# Residue replacements in a minibinder against a STAS/SEC14 domain-containing protein

The target was a STAS/SEC14 domain-containing protein from Gammaproteobacteria.

Target sequence: MKKGYFSLQSSNHTGIEMHIRDTLLDNEYASLWFYPDDHIIHHQFHQPIADEVFRSVLMTGLEIMRDKGVHKWLSDDRNNSILSAEDSAWSQDYWLPLALEVGWKFWAVLPPSKARGRVNMERLVEFVGIGTSVEIQLFSDPDAAWQWLKGQAAT

Starting minibinder sequence: SRAREIKERYRAFFARIAREYDIPAVSRFLAVLENIDDEDAAAFVERNGRQAFSSYLRWLAEQ

Predicted complex (target, then binder):
Amino acid sequence: MKKGYFSLQSSNHTGIEMHIRDTLLDNEYASLWFYPDDHIIHHQFHQPIADEVFRSVLMTGLEIMRDKGVHKWLSDDRNNSILSAEDSAWSQDYWLPLALEVGWKFWAVLPPSKARGRVNMERLVEFVGIGTSVEIQLFSDPDAAWQWLKGQAAT
Amino acid sequence: SRAREIKERYRAFFARIAREYDIPAVSRFLAVLENIDDEDAAAFVERNGRQAFSSYLRWLAEQ
Repeated sequence: MKKGYFSLQSSNHTGIEMHIRDTLLDNEYASLWFYPDDHIIHHQFHQPIADEVFRSVLMTGLEIMRDKGVHKWLSDDRNNSILSAEDSAWSQDYWLPLALEVGWKFWAVLPPSKARGRVNMERLVEFVGIGTSVEIQLFSDPDAAWQWLKGQAAT
Repeated sequence: SRAREIKERYRAFFARIAREYDIPAVSRFLAVLENIDDEDAAAFVERNGRQAFSSYLRWLAEQ
């Protein structure tokens, strides 16, 4: 039986991880993936994250955006909480200008499940949206977030 | 104008925060923004908007 050929593209389900991807980081706080065929950077926080562990996720993804010309980022923050004031300031003052410089354009967000984290993320998304040309959408369904990113430009 | 549009986006965003919460840094940002010309507003929000927003996030995290 020749089993090397199947259509693996599925929109429902089997989840985002059915797509070919490179694991850039994988630890108890976060996973970070690059999908070379889809040109997407995707992080998932597994628990509340802060300090160098948080910042390294963003900086590693930024390096791939620069090196591979990636413009699409999927944030899965469902298991995160409110960012510290220091990490929030760093992301706004340091990371965001660099991301815009390398062409970040589309942001799909799965916000924290807990109410305070969700409010925090919603305000962050609003602020980025008024001050940049990044196109941003919040989702509750990971598959919907993926499909929205896929639909924004040819990959 | 483009500068007026940028000014209004920032004003509306921070005004919503100021209606919900009494945050001195946000109130100061709005007071300055209300009193400057539209053409100066784009530079002002670029220089000061992130700091005002960071002050709000710090305040929110402390609640």

All binding outcomes here were computed from predicted structures, and nothing was measured.

## Step 1: R16G

Replacing Arg16 in binder helix 1 with glycine made predicted binding stronger. The arginine had formed a salt bridge with target Glu126 but also lay near the like-charged target Arg123, which glycine only grazed. Relief of that repulsion may have outweighed the lost bridge. This variant became the current lead.

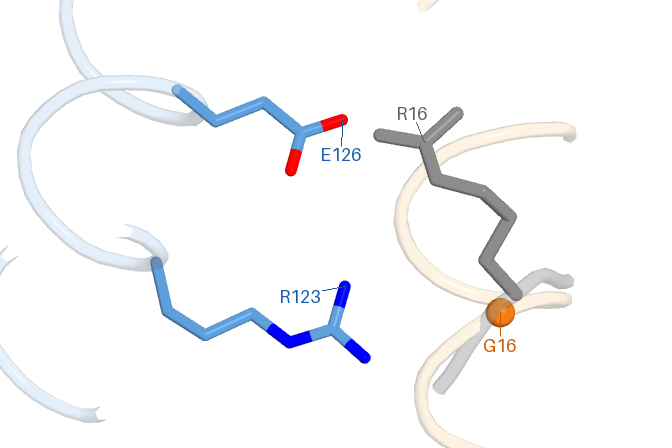
R16G beside target Arg123 and Glu126, with the old side chain in gray, the new residue in orange and target residues in blue. Each close-up shows one of several predicted models, with close polar atoms joined by dashes; some don't hold up in repeat predictions, and the text doesn't count them.

## Step 2: A61L

With A61L in helix 3, the design ranked far lower than the current lead. Binder Ala61 had made only glancing contact with target Ala85, whereas leucine rested against target Pro111 and Arg118 in a different binding arrangement. The original arrangement may have suited a larger side chain poorly. Alanine was retained.

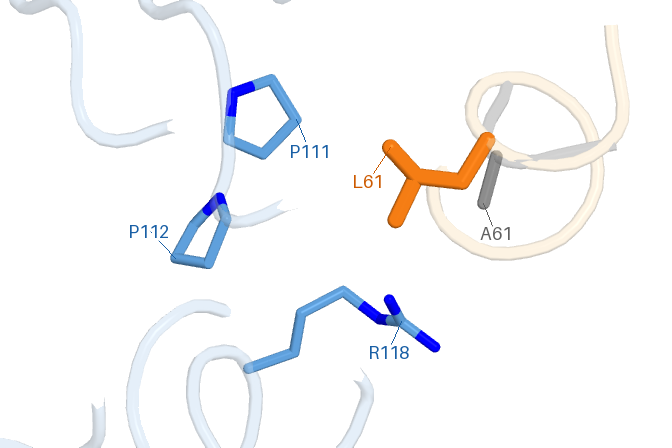
A61L near target Pro111, Pro112 and Arg118, with the old binder superposed on the new pose.

## Step 3: R50M

Computed binding fell sharply with R50M in helix 3, and the replacement was discarded. Binder Arg50 had lain against target Gln92 and Phe127 and hydrogen-bonded to the Gln92 backbone. The variant could not be placed reliably on the target. Methionine offered a long, flexible chain but no hydrogen-bond donor or charge, suggesting that arginine's polar tip mattered.

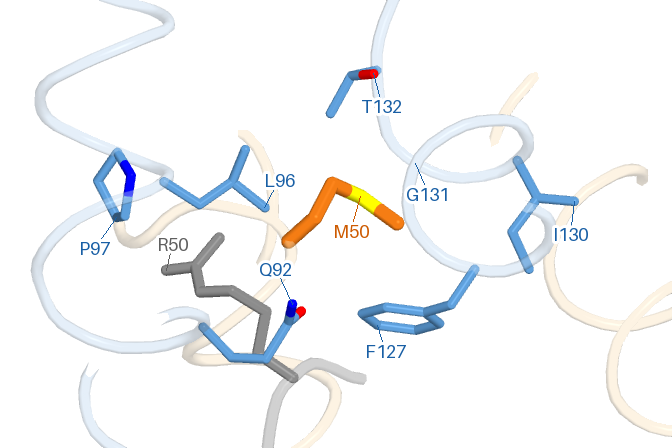
R50M overlaid on the earlier pose, with target residues including Gln92 and Phe127.

## Step 4: Y10W and I17Q

The helix 1 pair Y10W and I17Q came out far behind in the prediction. Binder Tyr10 had contacted target Phe127, Ile130 and Gly131, while binder Ile17 leaned on target Arg123. No dependable complex emerged, so the effects of a larger ring and of a new polar side chain could not be separated. Neither was kept.

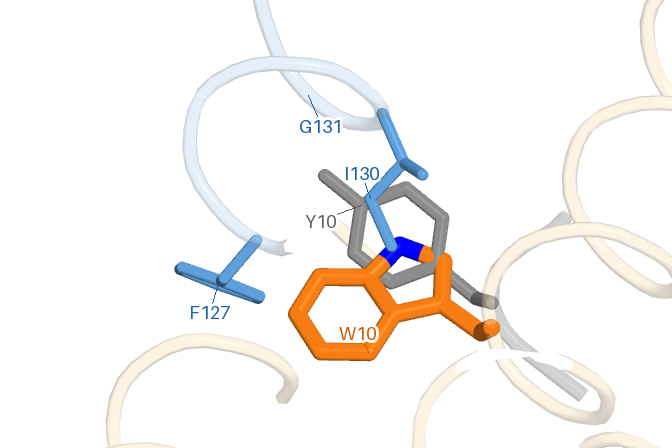
Y10W overlaid on the earlier pose, beside target Phe127, Ile130 and Gly131.

## Step 5: F53V

The predicted effect of F53V in helix 3 was strongly negative. Binder Phe53 had nestled among target Gln92, Arg123, Leu124 and Phe127. With valine, the binder docked differently, and this position met target Glu122 and Val125 instead. Although hydrophobic, valine was probably too short to fill the space left by the ring. Phenylalanine stayed.

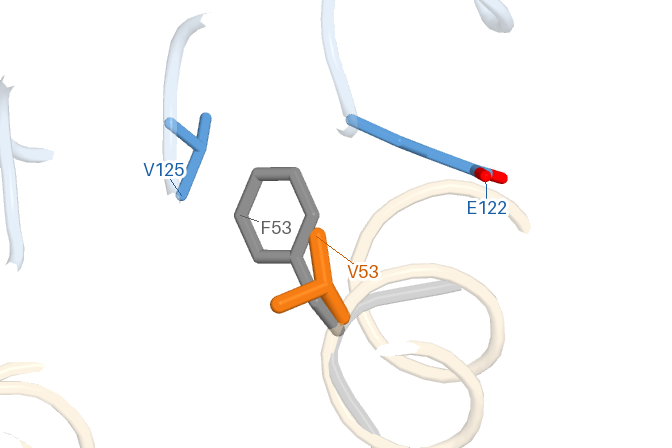
F53V near target Glu122 and Val125, with the old binder superposed on the new pose.

## Step 6: R50W

Predicted binding was much weaker with R50W, which was dropped. Arginine had engaged target Gln92 and Phe127, but the placement of the tryptophan variant was too uncertain to assign contacts. As with methionine, hydrophobic bulk apparently could not stand in for a charged group able to reach the target backbone.

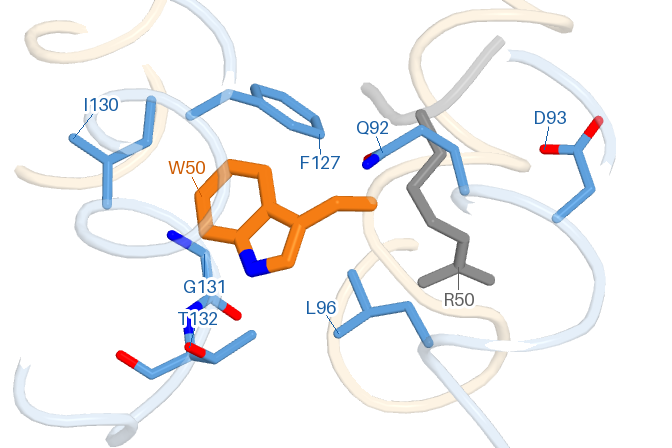
R50W overlaid on the earlier pose, with target residues including Gln92, Asp93 and Phe127.

## Step 7: F14H and R50P

Together, F14H in helix 1 and R50P in helix 3 ranked far lower. Both original residues had touched target Phe127, and the variant found no well-defined position on the target. Histidine made a nonpolar contact site more polar, while proline removed the side chain bonding to target Gln92 and risked distorting the helix. Either could have been responsible, and both were set aside.

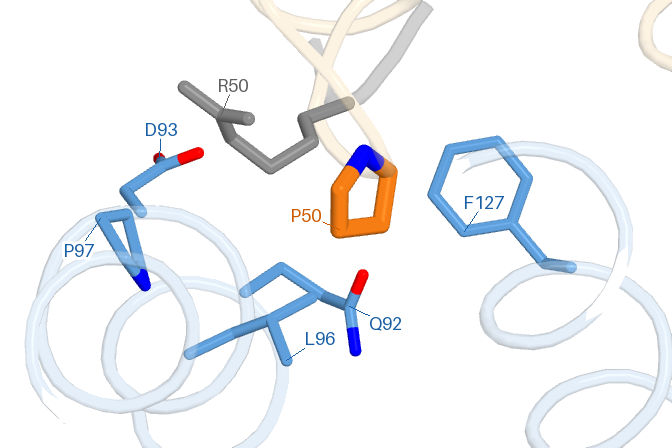
R50P overlaid on the earlier pose, with target residues including Gln92, Asp93 and Phe127.

## Step 8: F53D

F53D sent computed binding steeply down and was not adopted. The model gave no trustworthy placement for the variant. Aspartate put a short, charged group where the ring had met target Leu124 and Phe127, and burying it there would probably be costly. Along with F53V, this pointed to a need for a large nonpolar side chain.

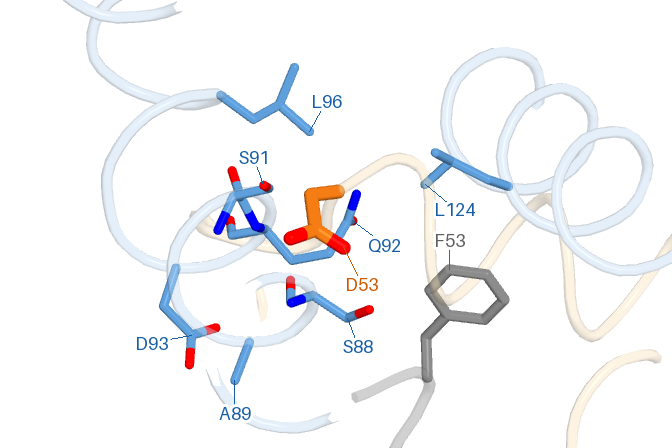
F53D overlaid on the earlier pose, with target residues including Gln92, Asp93 and Leu124.

## Step 9: R50F and L57Q

Combining R50F with L57Q in helix 3 had a large negative predicted effect. The binder shifted, and its Phe50 lay against target Gln92 and Asp93, lacking arginine's backbone hydrogen bond and contact with target Phe127. Binder Leu57 had rested on target Ser88, whereas glutamine hydrogen-bonded to target Ser88 and Asn120. Losing Arg50 could have sufficed to explain the result, leaving the effect of L57Q unknown. The current lead stood.

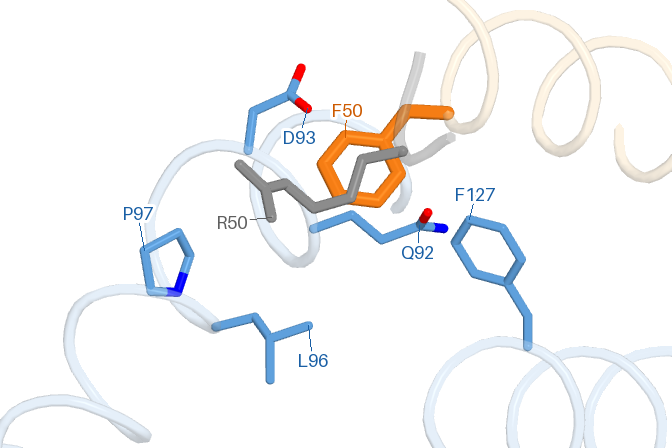
R50F with target Gln92, Asp93, Leu96, Pro97 and Phe127.

## Step 10: Y10A and I17R

The variant carrying Y10A and I17R finished far behind in the prediction and was rejected. Its binding geometry was unresolved. Alanine removed the ring that had covered target Phe127, Ile130 and Gly131, and arginine introduced a positive charge where isoleucine had met target Arg123. Lost packing and repulsion were both plausible causes.

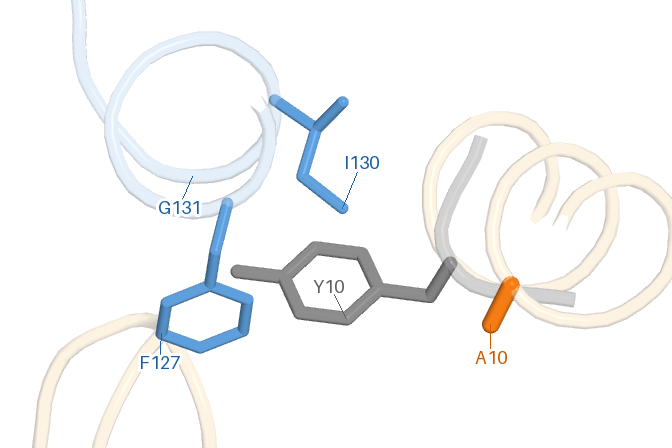
Y10A overlaid on the earlier pose, beside target Phe127, Ile130 and Gly131.

## Step 11: R58Y

R58Y in helix 3 greatly weakened predicted binding, so arginine remained. Binder Arg58 had sat against target Ala85, and the variant could not be docked with confidence. In the starting design, this arginine had also formed a salt bridge with target Glu86, so a neutral ring may have forfeited a useful attraction.

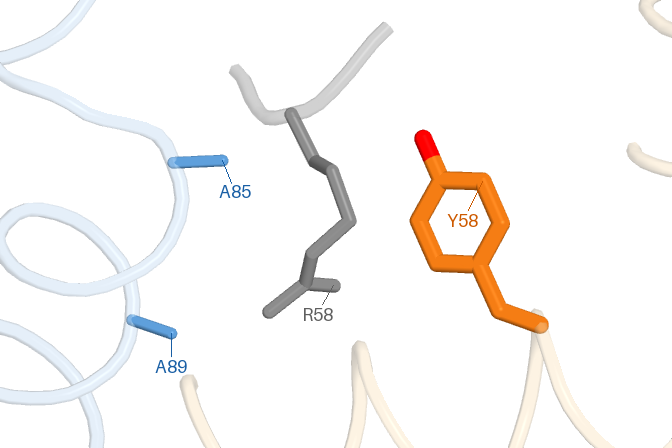
R58Y overlaid on the earlier pose, beside target Ala85 and Ala89.

## Step 12: G49A and S54Q

Together, G49A and S54Q in helix 3 ranked higher than the current lead. Binder Gly49 had scarcely reached target Phe127, whereas alanine packed against it. Binder Gln54 preserved serine's contact with target Ala89 and added a hydrogen bond to target Asp93. Elsewhere, binder Leu60 gained contact with target Asn120. Closer packing, the new bond and greater helix propensity could all have contributed, but neither replacement was tested alone. Both were carried forward.

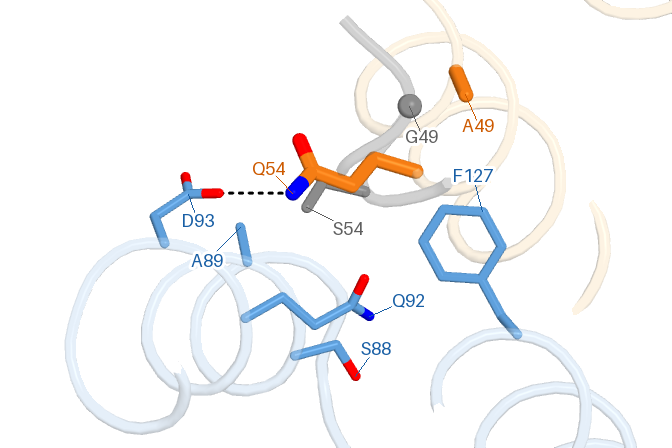
S54Q and G49A with target Ser88, Ala89, Gln92, Asp93 and Phe127.

## Step 13: A61E

Computed binding dropped a long way with A61E, which was discarded. In the current lead, binder Ala61 lightly brushed target Ile82 and Arg116. Glutamate formed a salt bridge with target Arg118, but in a different binding mode. Leucine had also repositioned the binder, suggesting that small size mattered more here than polarity.

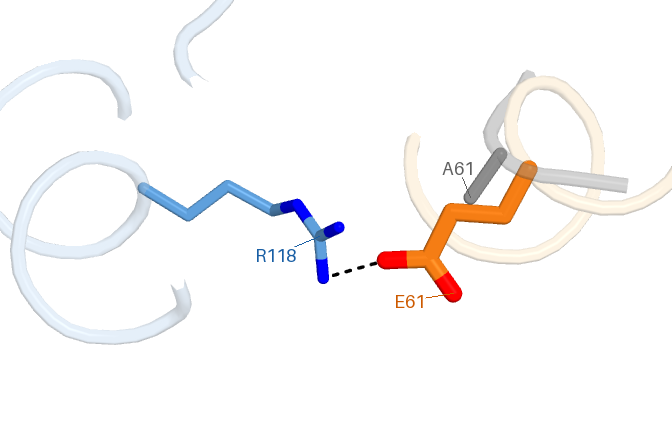
A61E near target Arg118, with the old binder superposed on the new pose.

## Step 14: Y56F

Y56F in helix 3 came out ahead in the prediction and was incorporated into the current lead. Both rings lay against target Arg123, so the contacts did not explain the gain. The tyrosine hydroxyl, which had hydrogen-bonded to that arginine in the starting design, was apparently dispensable.

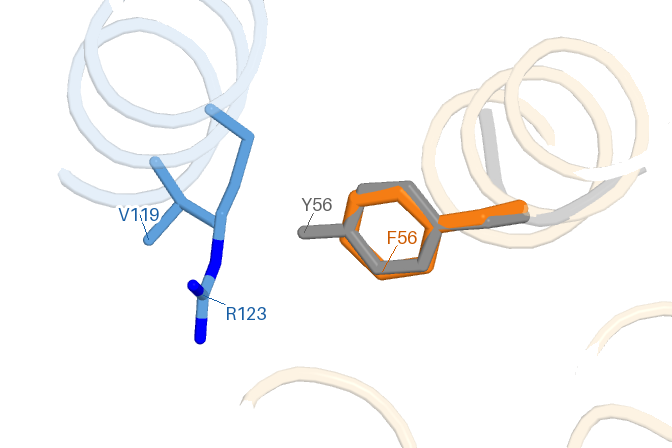
Y56F beside target Val119 and Arg123.

## Step 15: E8R

The charge reversal E8R in helix 1 ranked far lower and was not retained. Neither glutamate nor arginine made a persistent contact with the target, yet the binder docked differently. Direct contacts offered no explanation for the loss.

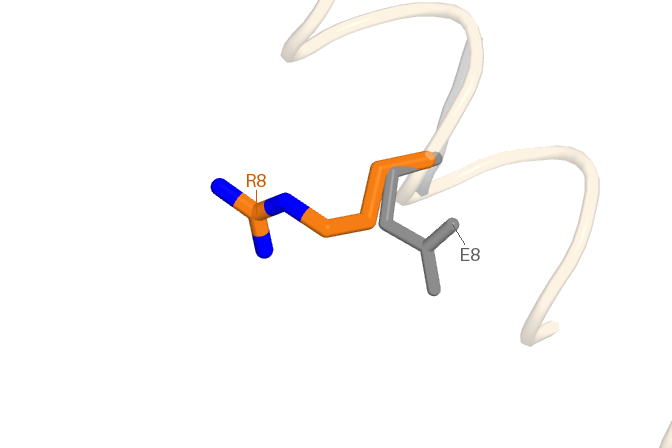
E8R with the old binder superposed on the new pose and no target residue close enough to be drawn.

## Step 16: Y10W

On its own, Y10W made predicted binding weaker. Tryptophan kept tyrosine's contacts with target Phe127 and Ile130 and also reached target Gly131, but binder Phe14 and Ala49 both lost contact with that same Phe127. The larger ring seemed to extend its reach at its neighbors' expense. Tyrosine was kept.

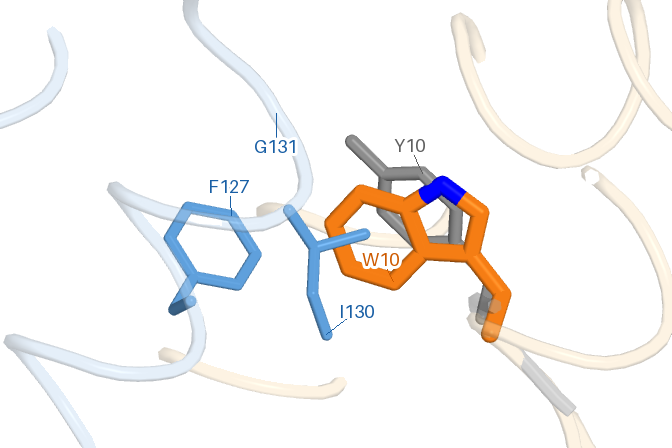
Y10W beside target Phe127, Ile130 and Gly131.

## Final design: R16G, G49A, S54Q and Y56F

The best design overall carried R16G, G49A, S54Q and Y56F. It ranked far higher than the starting design, and its interface was predicted with confidence.

Final sequence: SRAREIKERYRAFFAGIAREYDIPAVSRFLAVLENIDDEDAAAFVERNARQAFQSFLRWLAEQ

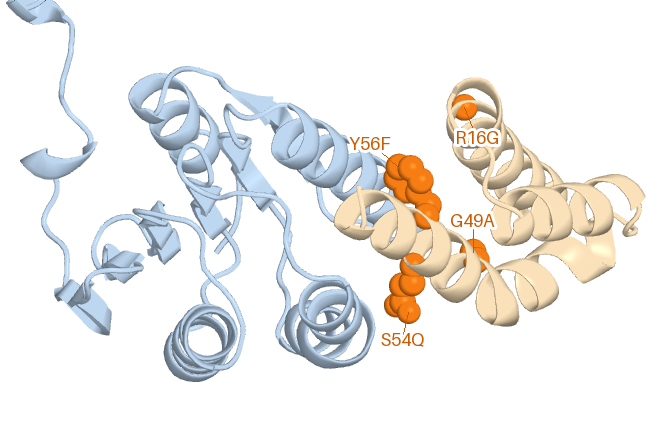
The final complex, with the target in pale blue, the binder in pale orange and side chains differing from the start as orange spheres.

## What the predictions favored

The predictions favored close nonpolar packing around target Phe127, supplied by binder Tyr10, Phe13 and Phe14 in helix 1 and Ala49, Arg50 and Phe53 in helix 3. Binder Arg9, Tyr10 and Phe13 covered the neighboring target Ile130. Binder position 53 preferred a large aromatic residue to valine or aspartate, while position 10 preferred tyrosine to the bulkier tryptophan.

Long polar side chains suited the target's acidic residues. In the final model, binder Arg50 and Arg58 formed salt bridges with target Asp93 and Glu86, respectively, and binder Gln54 hydrogen-bonded to that aspartate. Around target Arg123, the favored design had nonpolar Ile17 and Phe56, a salt bridge from Glu20 and no positive charge at position 16. Binder Leu60, never varied, rested against target Ile82, Val119 and Asn120, with a backbone hydrogen bond to target Arg116.

The predictions argued against giving up binder Arg50 or Arg58, shrinking Phe53, enlarging Ala61 or reversing the charge of Glu8. New contacts did not pay off when the binder moved to make them or when its packing around target Phe127 was lost.